Interviewer: A phenylalanine on one of the target's strands meets a cluster of side chains from a 66-residue minibinder. The target is a HigB family toxin from a type II toxin-antitoxin system of a Parachlamydiaceae bacterium.

The target sequence is: MRIITKRSITECWNRYPDSKPSLAIWEERMYMADCRNHEELKKIFSTADYIPNPYFKHLTLFNIKGNDYRLGVDIFFNTGHIFLKWFGKHSEYDNINFTKLSNEGFRLC

The starting binder is: SLEKKFEAVMEFIKDSEEDREIYELFKENFPKFLKGDEEGKDINIHAMEVLKDEYGDKVEELIKQA

In silico complex, binder last:
């Protein structure tokens, strides 16, 4: 599946340098993945957490570097595209209601 | 108009090697968006948000002026 874009990922690990090895592994695994739905995704990423959201049809959260970071993406299974929507520390994650996350009023990283 | 806003952004990135992937997404999905395809619309909006994150005020000004 294709992650849109590499620059988005590099900006995330530039903000949090210790996340880089784990993000790079996540990127490689997603690139090699060929998933048609969330159930197939969980076979590759068992801790992937699907979040119902009115704006993002397949909003999914991943753990990065154990429990240190959360990565939120929107997934287009039909076309094989993944867009990064949020990346941050676990403590920052606790302050966000991902069921209401939208493009308004936030920035990736 | 929305068409002019997308066209201005596509022109801005058309020769950027770094943004080639976003350019191809617009090229493929913008015609679908114009025909009312919901997935094509969502992909184009996501691609636009990526550029807003990367270029900030520059992209926002292009959109405003178009």
């Amino acid at each position: 599946m294709r992650i849109i874009t590499k620059r988005s990922i590099t900006e995330c690990w530039n903000r949090y340098p210790d996340s880089k090895p784990s993000l790079a592994i996540w990127e490689e695994r997603m690139y090699m993945a060929d998933c048609r739905n969330h159930e197939e995704l969980k076979k590759i990423f068992s801790t992937a957490d699907y979040i119902p959201n009115p704006y993002f049809k397949h909003l999914t959260l991943f753990n990065i570097k154990g429990n240190d970071y959360r990565l939120g993406v929107d997934i287009f299974f039909n076309t094989g595209h993944i867009f990064l929507k949020w990346f941050g520390k676990h403590s920052e994650y606790d302050n966000i209601n991902f069921t209401k996350l939208s493009n308004e009023g936030f920035r990736l990283c | 108009s929305l068409e002019k806003k997308f066209e201005a952004v596509m022109e801005f990135i058309k020769d950027s090697e770094e943004d080639r992937e976003i350019y191809e997404l617009f090229k493929e999905n913008f015609p679908k968006f114009l025909k009312g395809d919901e997935e094509g619309k969502d992909i184009n909006i996501h691609a636009m948000e990526v550029l807003k994150d990367e270029y900030g005020d520059k992209v926002e000004e292009l959109i405003k002026q178009a």

How do they meet?

Designer: That phenylalanine is F76. The binder's third helix lies across it and reaches the target's D74, F83 and K85, while the second helix covers the target's I4 and H81. All structures and outcomes here are computed predictions, with nothing measured in a lab. Each variant is compared with the working design, the best one so far.

Interviewer: In the binder's third helix, I45 only grazes the target's N103. Does I45L help or hurt?

Designer: It helps, by prediction, and joins the working design. The leucine makes no lasting contact with the target, so contacts don't explain the gain. Leucine generally suits a helix better than isoleucine does, which may steady this segment.

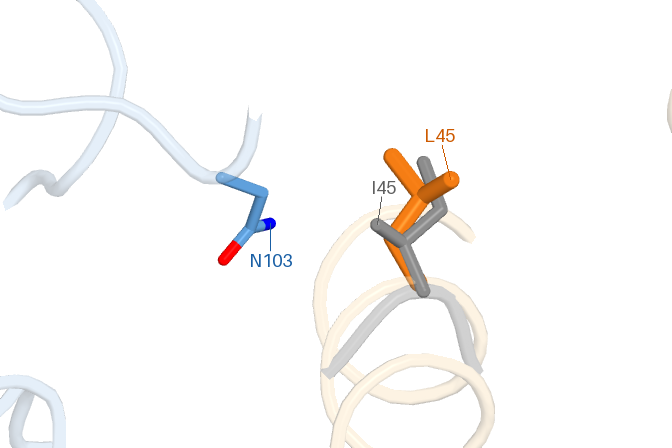
The binder's I45L change beside target N103, with the old side chain gray, the new one orange and the target blue. Here and below, any dashes link polar atoms that lie close in one sampled model; the description keeps to bonds found in a majority of the models.

Interviewer: E39, in the same helix, rests against the target's F76 and hydrogen-bonds to its N78. Briefly, what does E39Y do to binding?

Designer: It severely impairs predicted binding. Tyrosine touches the target's K57, F76 and N78 but loses the hydrogen bond. Binder D42 gains a salt bridge to target K57, while binder E21 lets go of target R2 and I4. The ring may be a poor substitute for the acidic group, and may shift the binder.

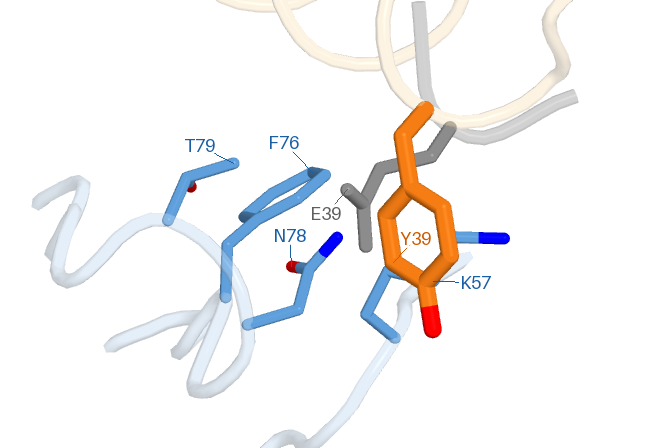
E39Y with target K57, F76, N78 and T79.

Interviewer: A turn along, binder I43 also leans on target F76. Should I43L go into the affinity-maturation round?

Designer: No, it seems to undermine binding in the model. Leucine keeps that contact and also reaches the target's T79, H81 and F83. Touching more need not mean fitting better, and its different branching may sit less comfortably here.

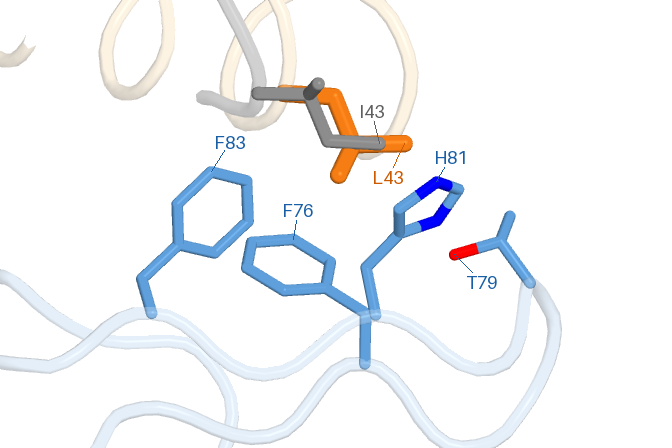
I43L with target F76, T79, H81 and F83.

Interviewer: The binder's A47, in the third helix, just brushes target F83. True or false: A47L changes binding very little.

Designer: False, predicted binding improves, and the working design now carries I45L and A47L. Leucine settles against the target's F83 ring, probably filling space that alanine leaves open. The gain comes even though binder L25 loses touch with that ring and binder E54 loses its salt bridge to target R7.

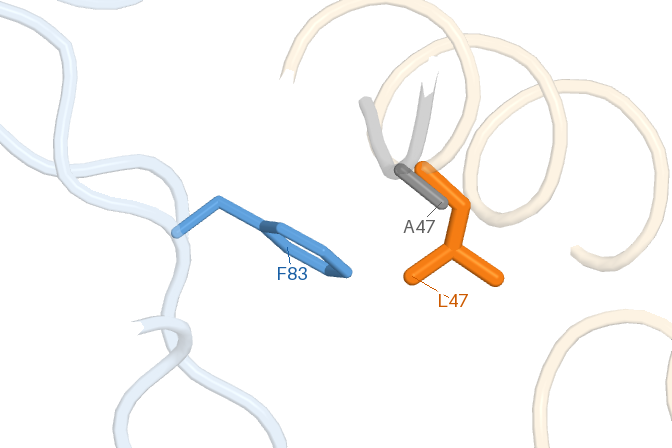
A47L with target F83.

Interviewer: Back to binder E39, with its hold on target F76 and N78. Does E39R help or hurt?

Designer: It hurts badly in the prediction. The binder has no reliable placement, so there are no new contacts to trust. A positive charge near the target's K57 is a plausible problem.

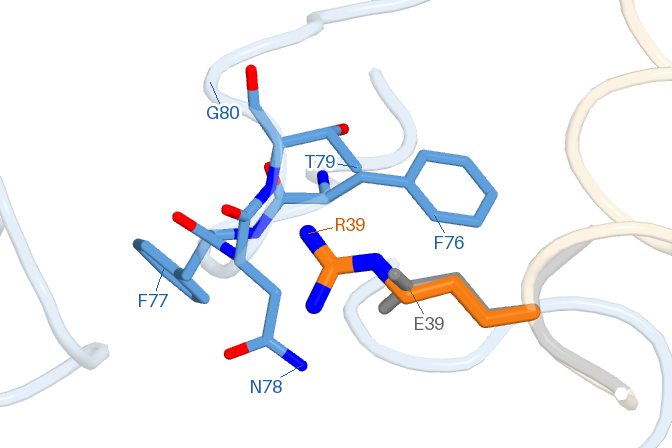
E39R laid onto the earlier design's pose, with target F76, N78 and T79.

Interviewer: The binder's E49, in the third helix, lies along the target's N103, E104 and G105, hydrogen-bonding to the glycine's backbone. What about E49Q and binding?

Designer: Essentially no predicted effect, so the glutamate stays. Glutamine keeps only the contact with target N103. Meanwhile binder E18 and D19 engage target R7, and binder D53 gains a backbone hydrogen bond with target R107, which may offset the loss.

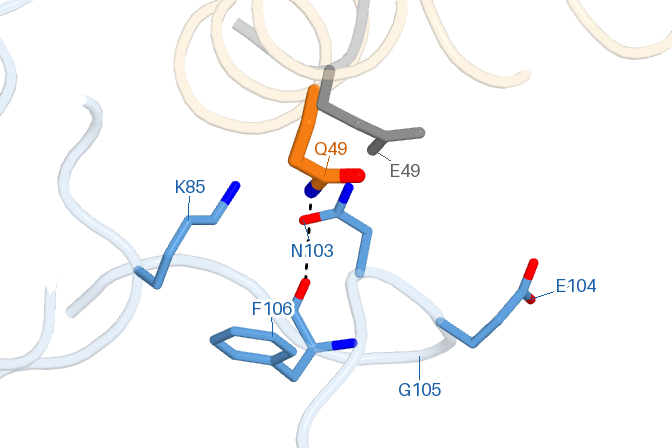
E49Q with target K85, N103, E104, G105 and F106.

Interviewer: In the binder's second helix, L25 sits against target H81. Does L25E belong in affinity maturation?

Designer: No, it is expected to weaken binding greatly. Glutamate forms a salt bridge with the target's R2, touches its I4 and hydrogen-bonds to its H81. Binder E28 also pairs with that arginine while binder E21 loses it, and binder E39 pairs with target K57. The new polar contacts may not repay the cost of taking a charge partly out of water.

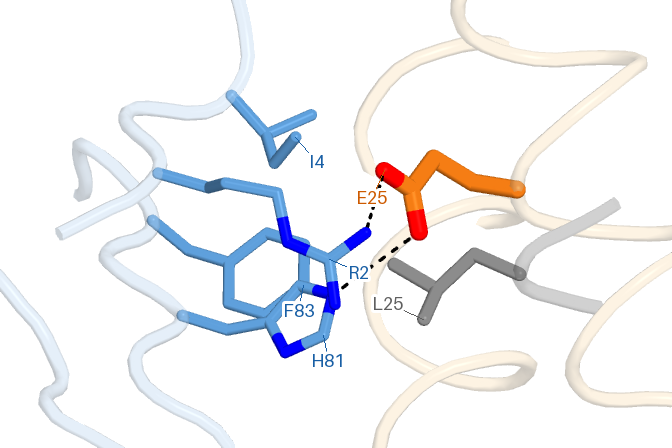
L25E with target R2, I4, H81 and F83.

Interviewer: The binder's D42, in the third helix, flanks target F76. True or false: D42E makes little difference.

Designer: False, modelled binding deteriorates sharply. Glutamate still touches the target's F76, adding a salt bridge to its K57 and a hydrogen bond to its H58. But binder H46 loses its hydrogen bond to target K85, suggesting that the longer side chain nudges the helix out of position.

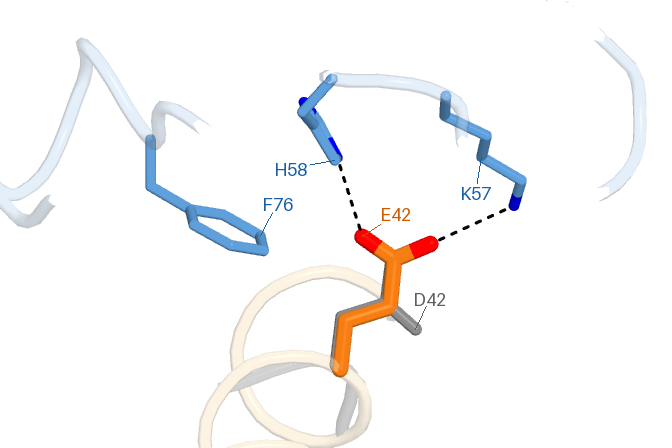
D42E with target K57, H58 and F76.

Interviewer: Further along that helix, V50 makes only glancing contact with the target's I4, T5 and F83. Is V50P a help or a hindrance?

Designer: A major hindrance to predicted binding. Proline holds no consistent target contact, though binder D19 gains a salt bridge to target R7. Proline lacks the backbone hydrogen that a helix needs, so it probably distorts the helix carrying most of the interface.

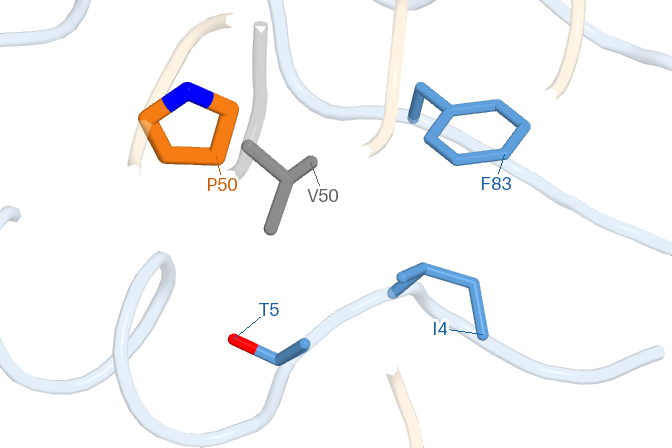
V50P with target I4, T5 and F83.

Interviewer: L25H replaces the binder leucine resting on target H81. Briefly, its effect on binding?

Designer: It impairs it heavily, as computed. Histidine touches the same target residue, so the contacts offer no explanation. Its flat, more polar ring may be a poor replacement for leucine's hydrocarbon surface.

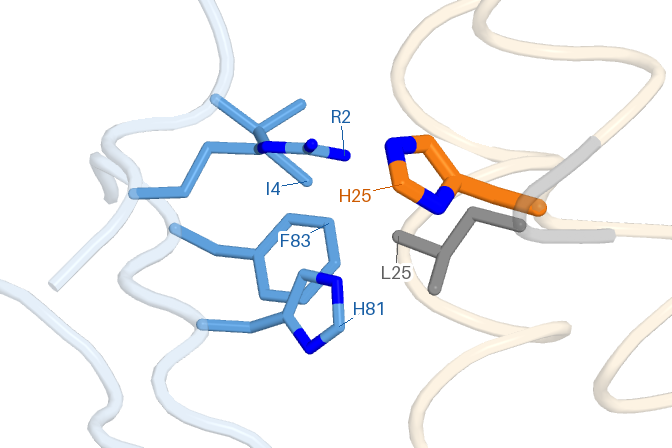
L25H with target R2, I4, H81 and F83.

Interviewer: The binder's H46, in the third helix, nestles among the target's F56, F76 and F83 and hydrogen-bonds to its D74 and K85. Should H46N go forward?

Designer: No, it is predicted to weaken binding. Asparagine retains only the packing against target F83 and the hydrogen bond to target K85. It seems too small to span the pocket.

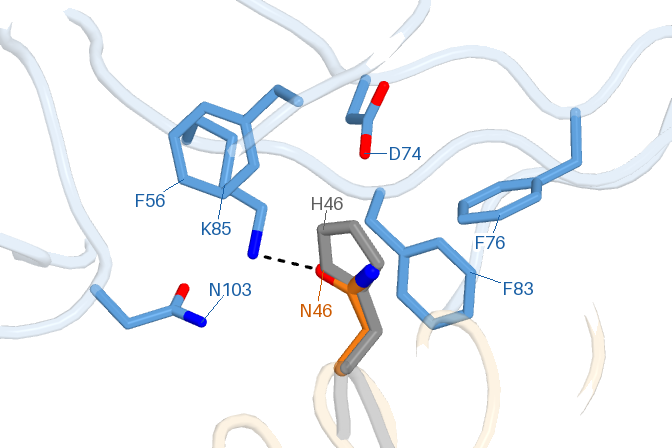
H46N with target F56, D74, F76, F83 and K85.

Interviewer: True or false: H46T, replacing that same histidine among the target's aromatic and charged residues, leaves binding much as it is.

Designer: False, predicted binding deteriorates drastically, and no dependable docking emerges. Threonine is short and branches close to the backbone, so it probably can neither fill the pocket nor bridge target D74 and K85.

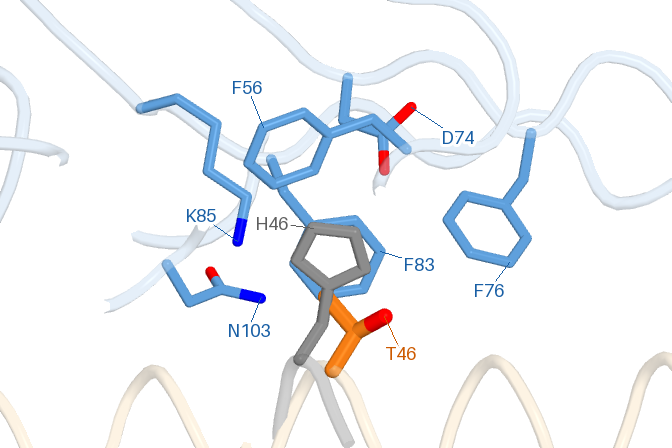
H46T with target F56, D74, F76, F83 and K85.

Interviewer: Binder I43 presses on target F76. Does I43A help or hurt?

Designer: It hurts greatly, according to the model, which cannot place the binder with any certainty. Trimming to a methyl group likely removes hydrophobic support for that ring.

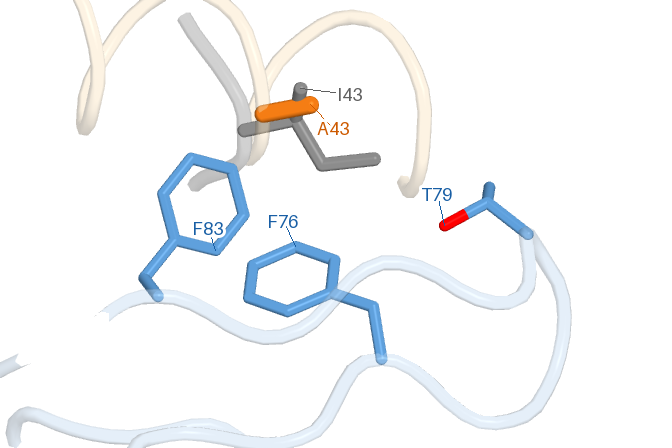
I43A with target F76, T79 and F83.

Interviewer: E39K replaces the binder glutamate that touches target F76 and bonds to target N78. What happens to binding?

Designer: It is predicted to fall steeply, and the binder's position is left unresolved. Tyrosine, arginine and lysine all remove the acidic group, which suggests that this spot near target K57 and N78 prefers a negatively charged hydrogen-bond acceptor.

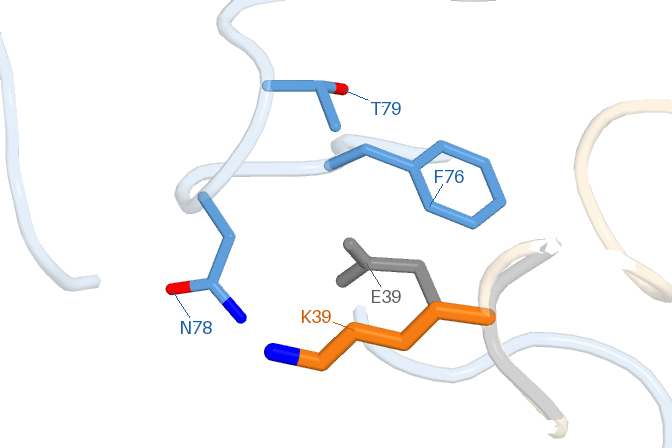
E39K laid onto the earlier design's pose, with target F76, N78 and T79.

Interviewer: Binder H46 links target D74 and K85 amid the phenylalanines. Is H46Q one for affinity maturation?

Designer: No, it seems to lower the computed affinity. Glutamine preserves those hydrogen bonds and touches target F76 and F83, but misses target F56. Gains elsewhere, including binder V50 against target F83 and binder E54 pairing with target R7, don't compensate. Histidine's ring shape apparently matters alongside its bonding.

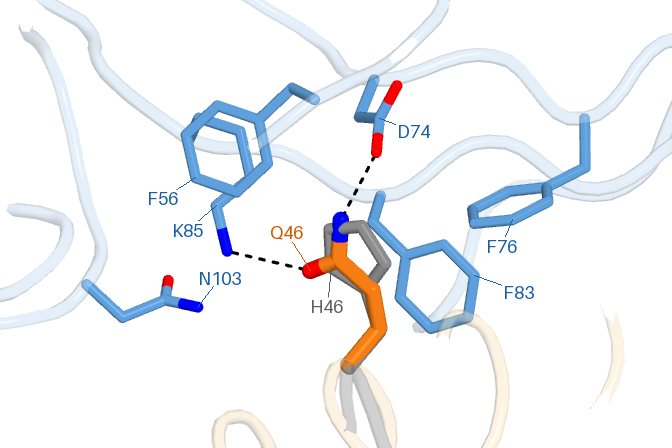
H46Q with target F56, D74, F76, F83 and K85.

Interviewer: Binder D42 sits beside target F76. True or false: D42Y hardly alters binding.

Designer: False, expected binding is far worse, with no trustworthy arrangement of the complex. Both glutamate and tyrosine are larger than aspartate, so limited room is a reasonable inference.

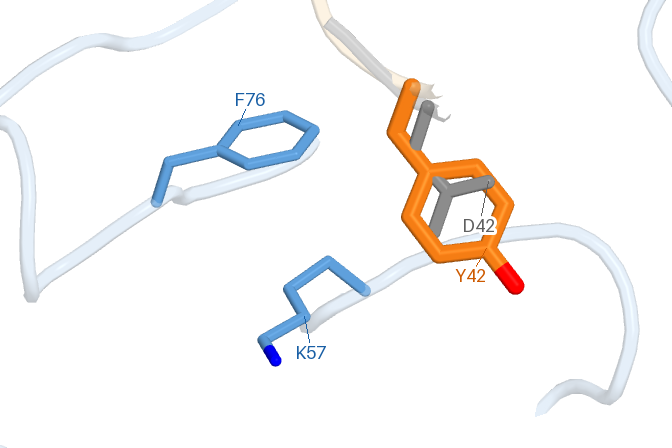
D42Y with target K57 and F76.

Interviewer: H46Y puts a different ring where the binder's histidine meets target F56, D74, F76, F83 and K85. Help or hurt?

Designer: It hurts severely in the prediction, and the binder finds no convincing seat. Tyrosine is probably too long, and it lacks the ring nitrogens that let histidine bond in different directions.

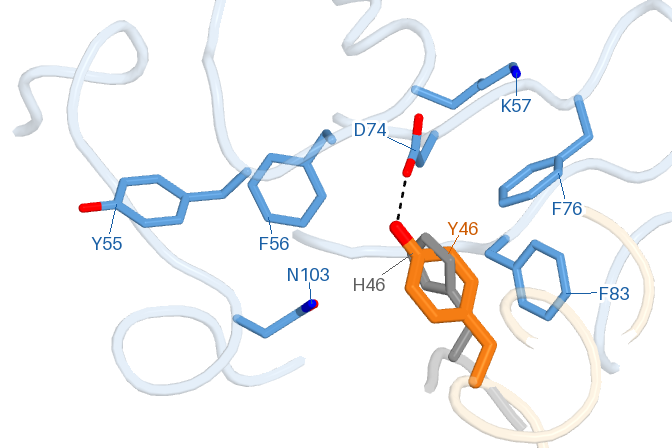
H46Y with target F56, D74, F76 and F83.

Interviewer: Returning to binder L25, against target H81: L25S and binding?

Designer: It strongly impairs modelled binding. Serine hydrogen-bonds to target H81, binder E28 replaces E21 as the partner of target R2, and binder E39 pairs with target K57. As with glutamate and histidine, the likely cost is lost hydrophobic character.

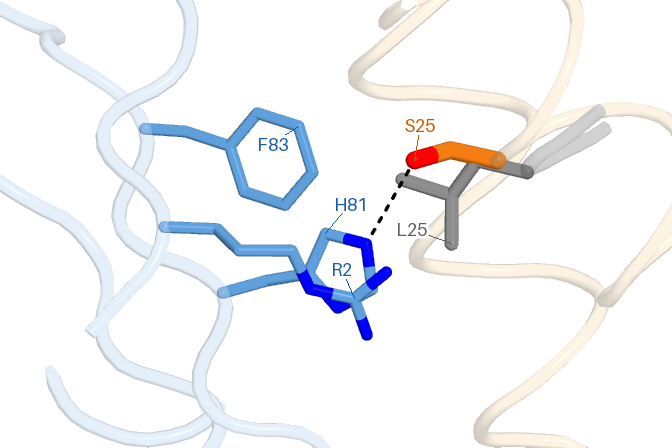
L25S with target R2, H81 and F83.

Interviewer: I43V shortens the binder isoleucine that lies against target F76. Should it advance?

Designer: No, it is predicted to undermine binding substantially. Valine still touches that ring, so the contacts alone don't explain the drop. With alanine also very costly and leucine less so, the position seems to need isoleucine's volume first and its shape second.

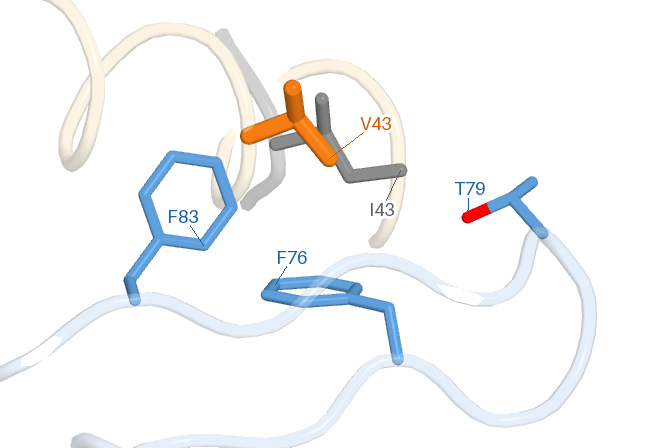
I43V with target F76, T79 and F83.

Interviewer: Which design comes out best overall?

Designer: The one carrying I45L and A47L. It is predicted to bind far better than the start, with a confidently modelled interface.

Its sequence is: SLEKKFEAVMEFIKDSEEDREIYELFKENFPKFLKGDEEGKDINLHLMEVLKDEYGDKVEELIKQA

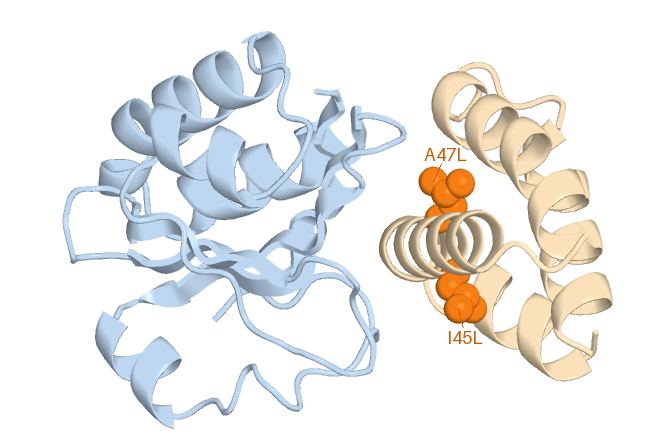
The final complex, with the target pale blue, the binder pale orange and the I45L and A47L side chains as orange spheres.

Interviewer: So what does this target want from a binder?

Designer: The predictions favor an unbroken helix laid across the target's F76 and F83. At its center they favor histidine at binder position 46, fitting among the aromatic rings while hydrogen-bonding to target D74 and K85. Around target F76, the binder does best with glutamate at 39, which also bonds to target N78, a compact aspartate at 42 and isoleucine at 43. Leucine is favored at binder position 47 against target F83, at 25 against target H81, and at 45, perhaps for the helix itself. Binder position 49 tolerates glutamate or glutamine.

They disfavor positive or aromatic residues at binder position 39, larger ones at 42, smaller or differently branched ones at 43, polar ones at 25, proline at 50 and every replacement tried at 46. Added salt bridges do not rescue predicted binding when they come at the expense of that close fit.